Target: Dinitrogenase iron-molybdenum cofactor biosynthesis domain-containing protein, from Campylobacterales (possibly one domain of it): MIVFPVKTNKENASVSPLFGKAKYFAFYDGETVKIEANPYNKGSMIIDWFLSKGVDKIVIKEMGIKPFNKLKNTNIKVLYAGDDKVTTNEVIENFENNTLKLISEEELLIIVKNHKGAKAH
Starting binder, a nanobody: QVQLQESGGGLVQPGGSLRLSCIASGRTYFFAATGWFRQVPGKERTFVSGIRGARKKTYYVNSVKGRFTISRDRAKNTVYLQMNSLKPEDTAVYYCAAKSYYKTDAYWGQGTQVTVSS

Co-folded model of the target and the binder:
Amino acid sequence: MIVFPVKTNKENASVSPLFGKAKYFAFYDGETVKIEANPYNKGSMIIDWFLSKGVDKIVIKEMGIKPFNKLKNTNIKVLYAGDDKVTTNEVIENFENNTLKLISEEELLIIVKNHKGAKAH
Amino acid sequence: QVQLQESGGGLVQPGGSLRLSCIASGRTYFFAATGWFRQVPGKERTFVSGIRGARKKTYYVNSVKGRFTISRDRAKNTVYLQMNSLKPEDTAVYYCAAKSYYKTDAYWGQGTQVTVSS
């Protein structure tokens, strides 16, 4: 299962640049998408929520330090959504085409250190 | 609401060709999959051909491989089925189907009759 933050609960919602403060997450099980409201305000609780749903990959633009620290203790892989604005259906097709960059722990740390504005908990 | 409209059916002699079209209207987002099914009276609908994802991965039932070609024009929200070397056993109502990422049930067109007869 993959998950990524989205701006709205509408079909084909735009990917959110926010992670911890994202309003919604899209969960893709390989067949269908379910968009769920973010029930948490802390990044570590969001990662635990993803684990409970069987998530093994996340697609992001940015991430705060708290979810990053929690991810290091998991087998969840991190993929980059890209620099351009993208929609839910585009992320899924890019994922299925293997065109999303797999992010190493070192690369993710750089993203986390460059993170400005909203903080994930 | 999504609606699918098929066209291009008709009567053709064995060995002939037809091109089916399916135009989607309503919500125009990319579908997860689109394809064609066919139904002979008194039998269940059966899979004919499908196209999935951005990679345009295509699928065919064995009885139509090499004779039928599925294609897609996303700019026109249209899926095509080129049917060559038609046989009497291809006679059926052909249905367009589309699967969204967001619903479990597929959308279906009304069907178009294809008749292959001398």

Everything below, structures and binding effects alike, was computed, and nothing was tested at the bench.

The first variant was A32I, and it was predicted to diminish binding. Residues are counted straight along each chain, so Ala32 sits in CDR1 of the binder. It had no steady contact with the target, and with Ile32 the model no longer settled on a reliable placement. Ile is much bulkier than Ala, so it may have crowded this version of the loop. The parent stayed as it was.

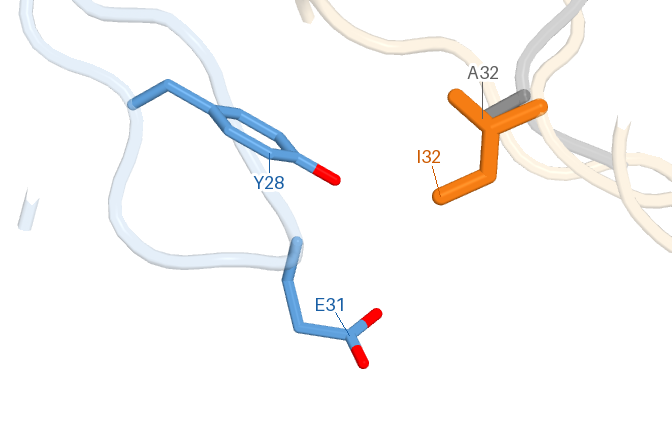
A32I in close-up, with the old side chain in gray, the new one in orange, and target residues Tyr28 and Glu31 in blue. In every panel, a dashed line is a polar contact in that particular model; a bond that most other predictions lack is treated as absent in the text.

Next came Y29R+A54N+Y102K, which was predicted to diminish binding by a wide margin. In the parent, Tyr29 (CDR1) lay against target Glu11 and Asn12, and Ala54 (CDR2) against Glu93. Tyr102 (CDR3) did much more: it covered Glu11, Val33, Thr88 and Asn89, and hydrogen-bonded to Asn89 and to the backbone of Asn12. None of this survived in a dependable model. Lys102 has no aromatic ring to cover that patch, which probably hurt, but the three mutations can't be separated. The parent was kept.

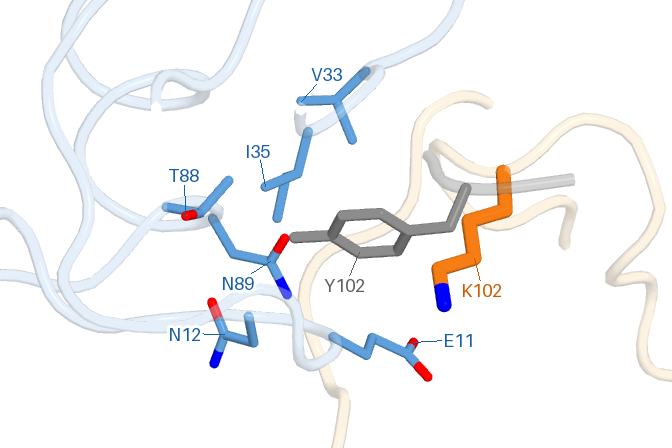
Y102K in close-up, with target residues Glu11, Asn12, Val33, Ile35, Thr88 and Asn89.

Y101H was tried alone, and a large predicted loss of binding followed. Tyr101 (CDR3) had rested on target Tyr28, Asn89 and Ile92, while its backbone hydrogen-bonded to the backbone of Val33. With His101 the model lost its grip on the whole arrangement. His is a smaller, more polar ring, so it was probably a poorer partner for Ile92. The parent didn't change.

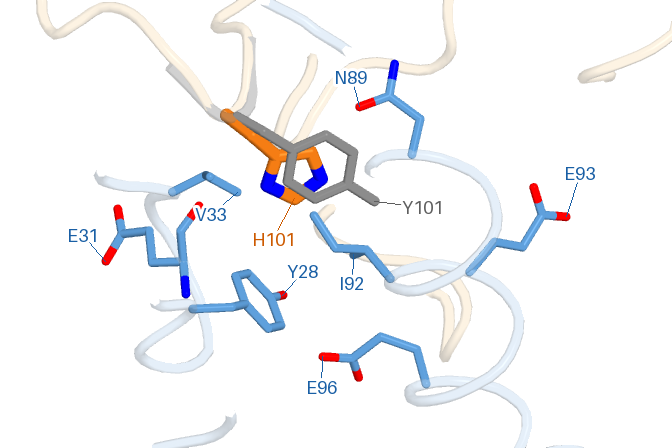
Y101H in close-up, with target residues Tyr28, Glu31, Val33, Asn89, Ile92, Glu93 and Glu96.

A106P, also a single mutation, was predicted to boost binding. Neither Ala106 nor Pro106, late in CDR3, had a steady contact with the target, so any effect was indirect. Elsewhere, the binder's Phe30 now lay against target Asn89 and Glu90, and the backbone of Ala54 hydrogen-bonded to Glu93, while Arg52 lost its bond to the backbone of Gly30. Pro restricts the backbone, so it may have steadied the loop, though the contacts can't prove that. A106P was carried forward into the new parent.

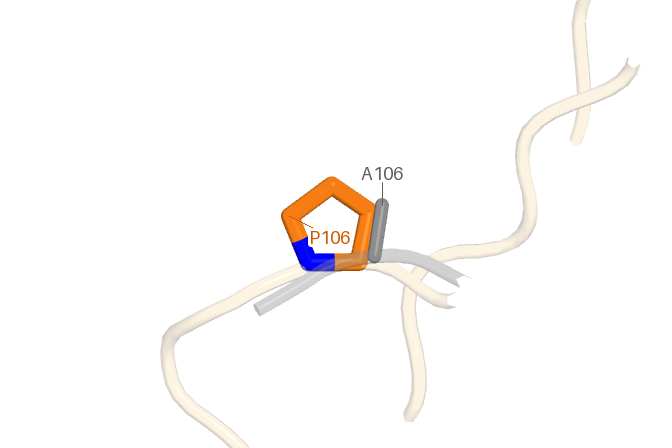
A106P in close-up, where no target residue is close enough to be drawn.

On that parent, A32I+R55S+Y101P was expected to boost binding too. Ile32 now sat against target Glu31. Ser55 (CDR2) only grazed Glu96 and Asn97, where Arg55 had lain against Asn97. Pro101 kept the backbone bond to Val33 and the contact with Ile92, but gave up Tyr28 and Asn89. Arg52 regained its bond to the backbone of Gly30, and Phe30 reached Ile92 but lost its backbone bond to Asn89. Pro101 is compact and nonpolar, which plausibly suits Ile92. A32I had looked unfavorable by itself on the earlier parent, so its effect seems to depend on its surroundings, and the gain belongs to the set. All three mutations were kept.

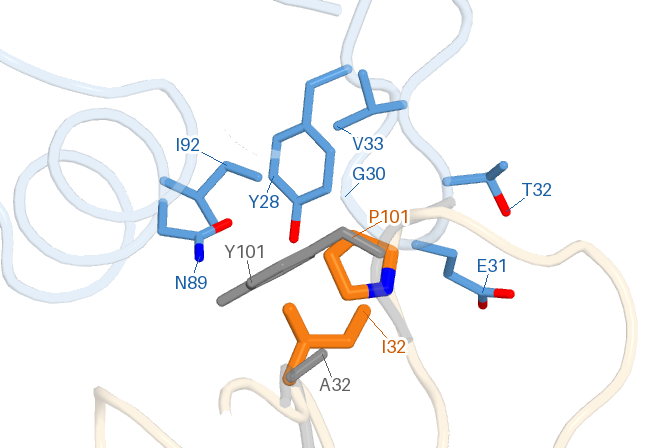
Y101P and A32I in close-up, with target residues Tyr28, Gly30, Glu31, Thr32, Val33, Asn89 and Ile92.

The next variant, Y29L+G53L+K56G+T104E, again had a predicted boost in binding. Positions 29 (CDR1), 53 and 56 (both CDR2) had no steady target contact before or after. The visible change was in CDR3: Thr104 had only brushed target Thr32, whereas Glu104 formed a salt bridge with Lys34. That pairing of opposite charges is a likely contributor, but no variant tested it alone. Arg74, a framework residue, lost its salt bridge with Glu93 along the way. All four mutations joined the parent.

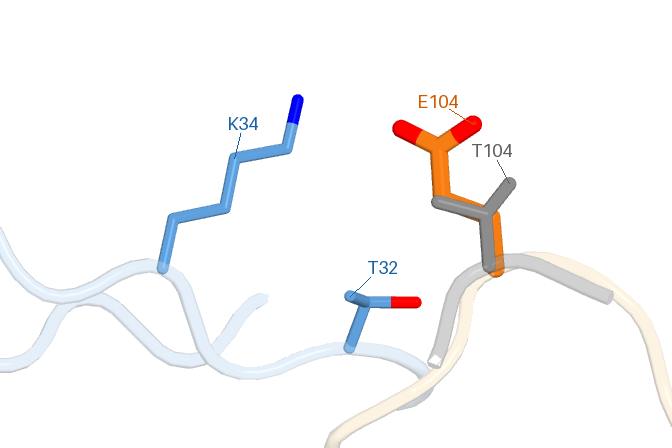
T104E in close-up, with target residues Thr32 and Lys34.

S55T was predicted to leave binding about where it was. The backbone of Ser55 had hydrogen-bonded to target Asn97, while Thr55 merely skimmed Glu96 and Asn97. Arg74 recovered its salt bridge with Glu93, and Ile32 lost its contact with Tyr28. Ser and Thr are both small and polar, so a muted effect is unsurprising. The parent kept Ser55.

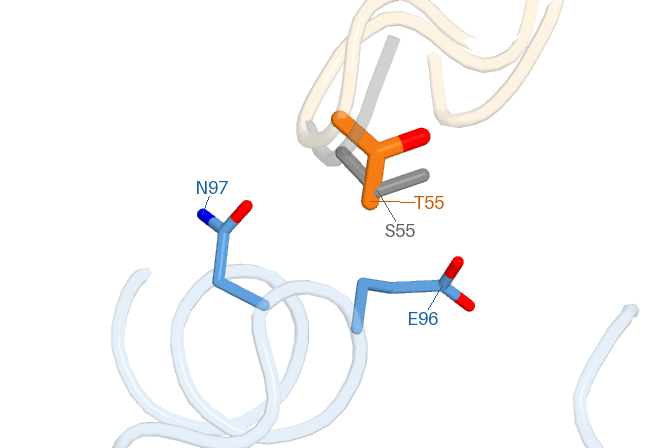
S55T in close-up, with target residues Glu96 and Asn97.

With F30D+I32F+R52Y, binding was predicted to diminish greatly. Phe30 had been lying against target Asn89, Ile92 and Glu93, and Ile32 against Tyr28 and Glu31. Arg52 (CDR2) had paired with Glu96 and hydrogen-bonded to Tyr28 and to the backbone of Gly30. No trustworthy interface came back. The swaps added a negative charge near Glu93 and removed a positive one facing Glu96, a poor trade beside an acidic helix. Which mutation mattered most is unknown, and the parent stood.

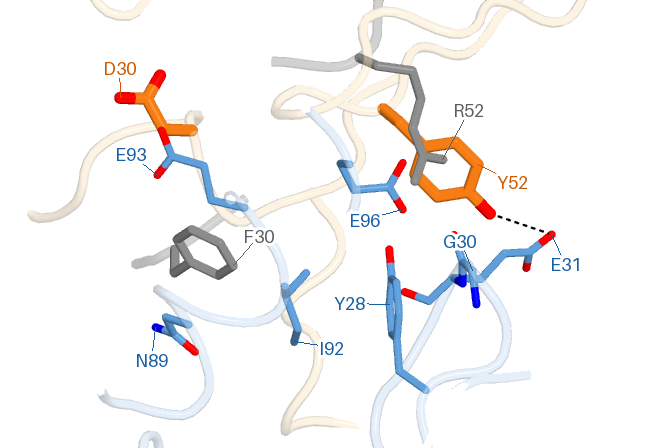
R52Y and F30D in close-up, with target residues Tyr28, Gly30, Glu31, Asn89, Ile92, Glu93 and Glu96.

I32V+K99H+Y102V was another variant with a large predicted drop in binding. Lys99 (CDR3) had lain along target Glu31, hydrogen-bonding to that residue's backbone and to Thr32. Tyr102 still held its patch of Glu11, Val33 and Thr88, with hydrogen bonds to Asn89 and the backbone of Asn12. The model could no longer place the variant with confidence. Val102 has neither a ring nor a polar group in its side chain, so it couldn't replace what Tyr did there. The three changes remain entangled, and none was kept.

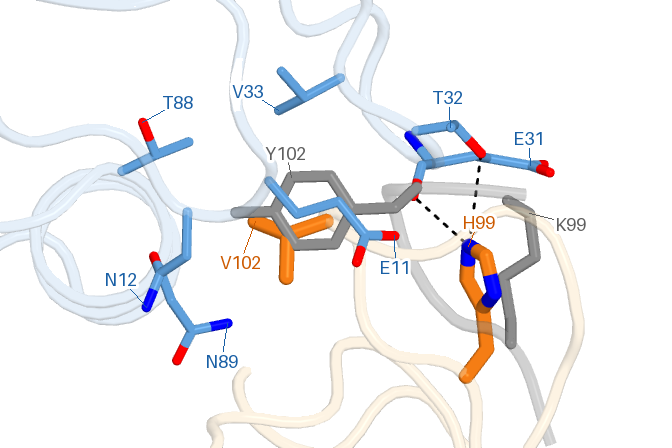
Y102V and K99H in close-up, with target residues Glu11, Asn12, Glu31, Thr32, Val33, Thr88 and Asn89.

For K103R, the prediction was essentially no change in binding. Lys103 (CDR3) had only a glancing contact with target Thr32, and Arg103 had the same. The positive charge was also conserved, which fits the flat result. Lys103 stayed in the parent.

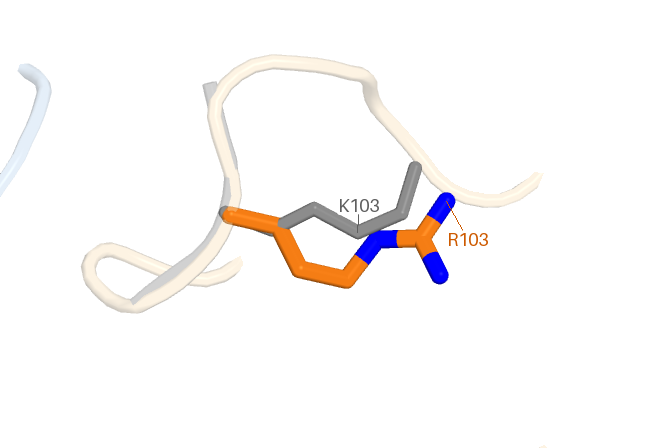
K103R in close-up, where no target residue is close enough to be drawn.

F30I+I32P+R52Q was predicted to diminish binding severely. It altered the same three positions as F30D+I32F+R52Y, with different chemistry: Ile30 is still greasy but not aromatic, Pro32 is rigid, and Gln52 is polar but uncharged. The contacts of Phe30 with Asn89, Ile92 and Glu93, and those of Arg52 with Glu96, Tyr28 and Gly30, were no longer reliably modelled. Gln can't form a salt bridge with Glu96, which is one probable cost among several. The parent was unchanged.

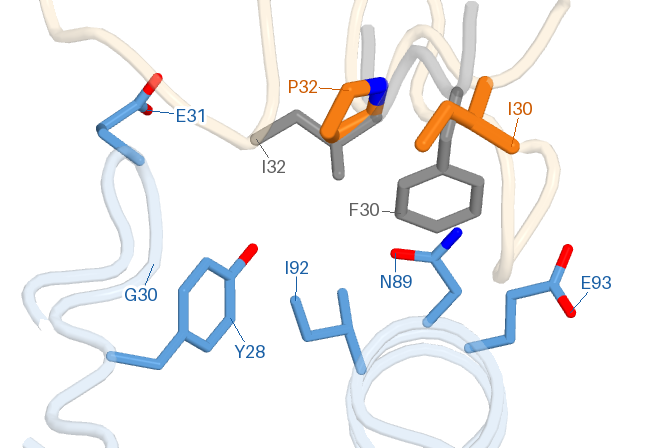
F30I and I32P in close-up, with the variant laid onto the earlier design's pose and target residues Tyr28, Gly30, Glu31, Asn89, Ile92 and Glu93.

F30D+S55P+S100R brought another steep predicted fall in binding. Asp replaced the ring beside target Ile92 and Glu93, Pro replaced the residue whose backbone had bonded to Asn97, and Arg replaced Ser100 (CDR3), which had only skimmed Glu31. The interface again dissolved in the model. Asp30 would sit near Glu93 with the same charge, a plausible source of repulsion, but the other two mutations can't be cleared. Nothing was carried forward.

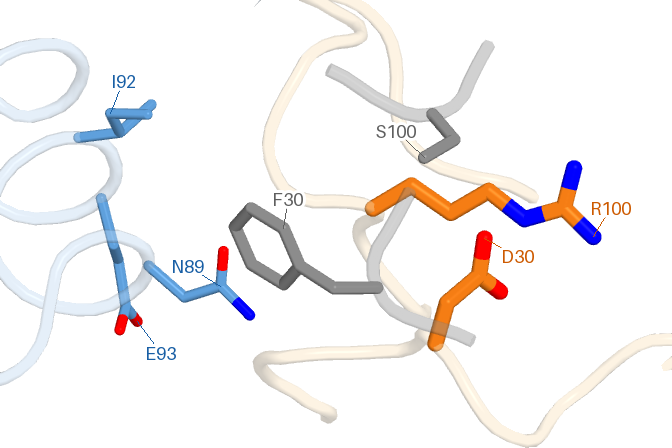
F30D and S100R in close-up, with target residues Asn89, Ile92 and Glu93.

R52H+P101W+E104H was also predicted to weaken binding by a large amount. It changed Arg52, the partner of target Glu96, Pro101, which touched Ile92 and shared a backbone bond with Val33, and Glu104, the partner of Lys34. No dependable pose remained. His104 lacks the negative charge that had paired with Lys34, so that attraction was probably lost, though the blame can't be divided. The parent held.

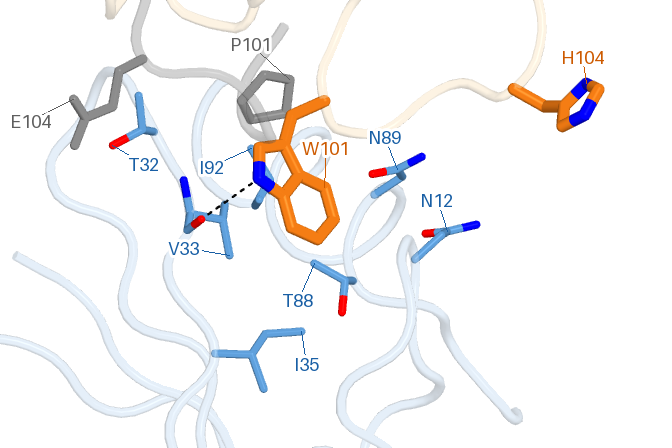
P101W and E104H in close-up, with target residues Asn12, Thr32, Val33, Ile35, Thr88, Asn89 and Ile92.

K99T+P101N+Y102H did no better, with binding predicted to diminish sharply. Three neighbors in CDR3 changed at once: Lys99 over target Glu31 and Thr32, Pro101 at Val33 and Ile92, and Tyr102 on its patch around Asn12 and Asn89. Their contacts all became uncertain. Thr99 is shorter than Lys and uncharged, so it was likely a weaker partner for Glu31, but that is only one of three possible causes. The parent was retained.

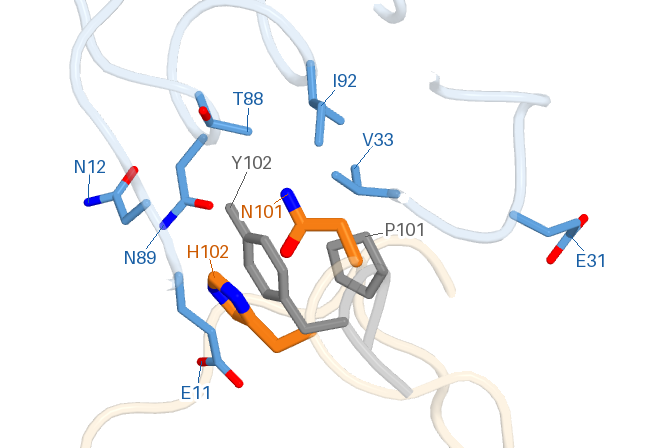
Y102H and P101N in close-up, with the variant laid onto the earlier design's pose and target residues Glu11, Asn12, Glu31, Val33, Thr88, Asn89 and Ile92.

F30Y+A33S+P101V was predicted to make little difference to binding. Tyr30 kept the contacts of Phe30 with target Asn89, Ile92 and Glu93 and added a hydrogen bond to Glu93. Val101 kept both the backbone bond to Val33 and the contact with Ile92, and position 33 (CDR1) touched nothing steadily. Arg27 and Arg74 gained salt bridges with Glu11 and Glu93, while Ile32 moved off Tyr28 and Glu31 onto Glu96. An aromatic ring at 30 and a nonpolar residue at 101 were both preserved, which may be why so little changed. The parent stayed put.

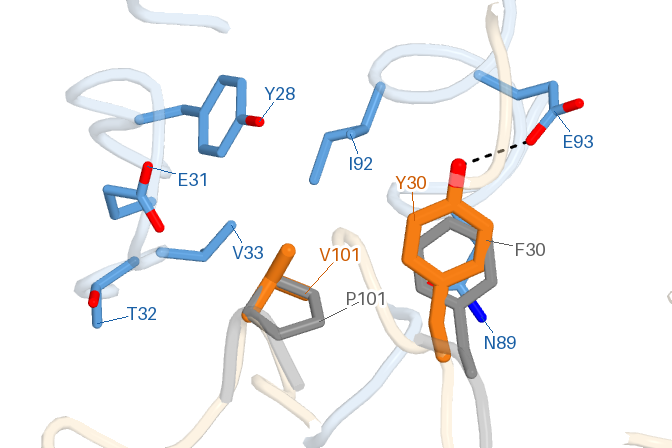
P101V and F30Y in close-up, with target residues Tyr28, Glu31, Thr32, Val33, Asn89, Ile92 and Glu93.

T28D+T34M+K103R was predicted to boost binding. Positions 28 and 34 (both CDR1) had no steady target contact before or after, and Arg103 brushed Thr32 just as Lys103 had. Since K103R alone had been neutral on this same parent, it doesn't explain the gain by itself. Arg74 regained its salt bridge with Glu93, but that had also happened in variants with no predicted improvement. The contacts therefore leave the result unexplained. All three mutations entered the parent.

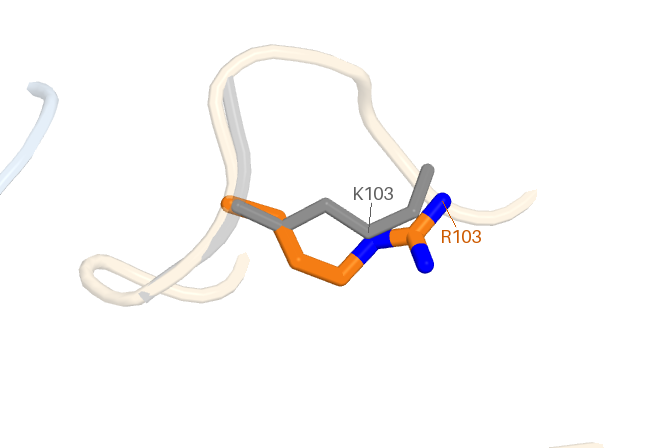
K103R in close-up, where no target residue is close enough to be drawn.

I32M+R52G+S100N+Y102K was predicted to diminish binding drastically. Arg52 was now pairing with both Glu31 and Glu96 on the target while bonding to the backbone of Gly30, and Tyr102 covered Glu11, Val33, Thr88 and Asn89. The variant had no interface the model could vouch for. Gly52 has no side chain with which to meet those acids, a probable loss, although Lys102 and the other changes came with it. The parent remained.

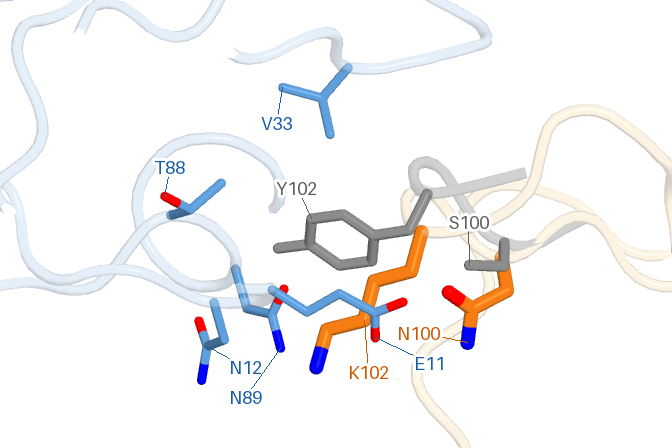
Y102K and S100N in close-up, with the variant laid onto the earlier design's pose and target residues Glu11, Asn12, Val33, Thr88 and Asn89.

F30L+A54P+S100D+P101W was likewise predicted to diminish binding heavily, yet here the modelled interface stayed readable. Pro54 lay against target Glu93 and Glu96, and Trp101 kept the backbone bond to Val33 while covering Asn89 and Ile92. Asp100 only grazed Glu31, as Ser100 had. Leu30, however, just brushed Asn89 and lost Ile92. Without an aromatic ring, position 30 probably covered the helix less well, but four mutations came together and extra contact at 54 and 101 didn't rescue them. The parent was kept.

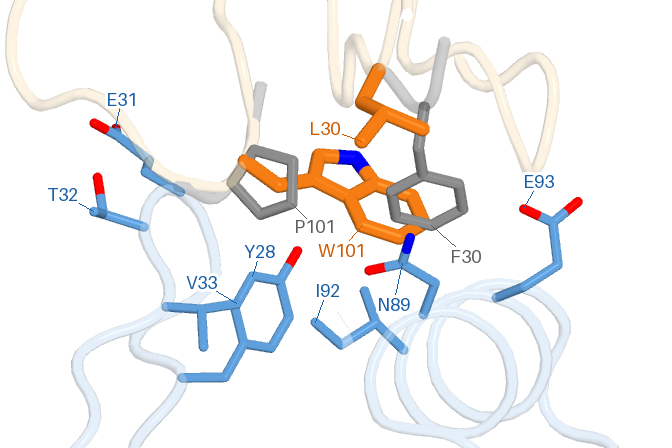
P101W and F30L in close-up, with target residues Tyr28, Glu31, Thr32, Val33, Asn89, Ile92 and Glu93.

That leaves the T28D+T34M+K103R variant as the best design overall, with binding predicted to be far stronger than the starting binder's: QVQLQESGGGLVQPGGSLRLSCIASGRDLFFIAMGWFRQVPGKERTFVSGIRLASGKTYYVNSVKGRFTISRDRAKNTVYLQMNSLKPEDTAVYYCAAKSPYREDPYWGQGTQVTVSS

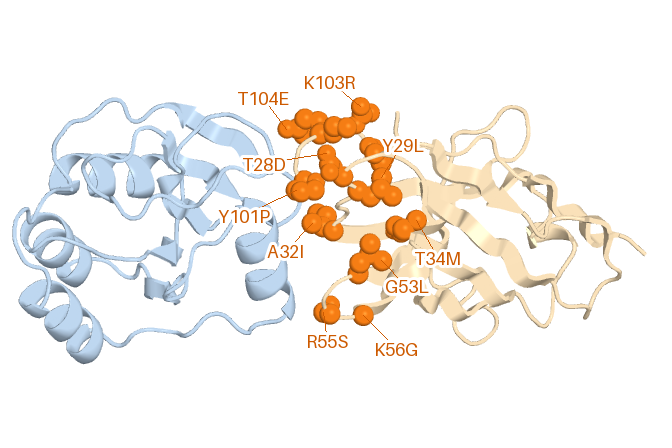
The whole final complex, with the target in pale blue, the binder in pale orange, and the side chains that differ from the start as orange spheres.

So what does this target want? The predictions favor Tyr102 in CDR3, with a ring and a polar group for the patch around Asn12, Val33 and Asn89; every set that replaced it fared far worse. They favor a positive Arg52 facing Glu31 and Glu96, and Lys99 over Glu31 and Thr32. Position 30 seems to need an aromatic residue against Asn89 and Ile92: Tyr was tolerated, while Asp, Ile and Leu appeared only in losing sets. At 101, a compact nonpolar residue such as Pro or Val looks suitable beside Ile92, and His was poor when tested alone on the starting design. Glu104 is a sensible match for Lys34, and Ile32 worked only once the surrounding loops had changed. Away from direct contact, Pro106 is the one gain isolated to a single mutation.

What to avoid, on these predictions, is placing acids near Glu93 and Glu96, removing the positive charge at 52, or stripping the ring from 102. Most of these lessons come from mutations made together, so treat them as good starting guesses rather than settled rules.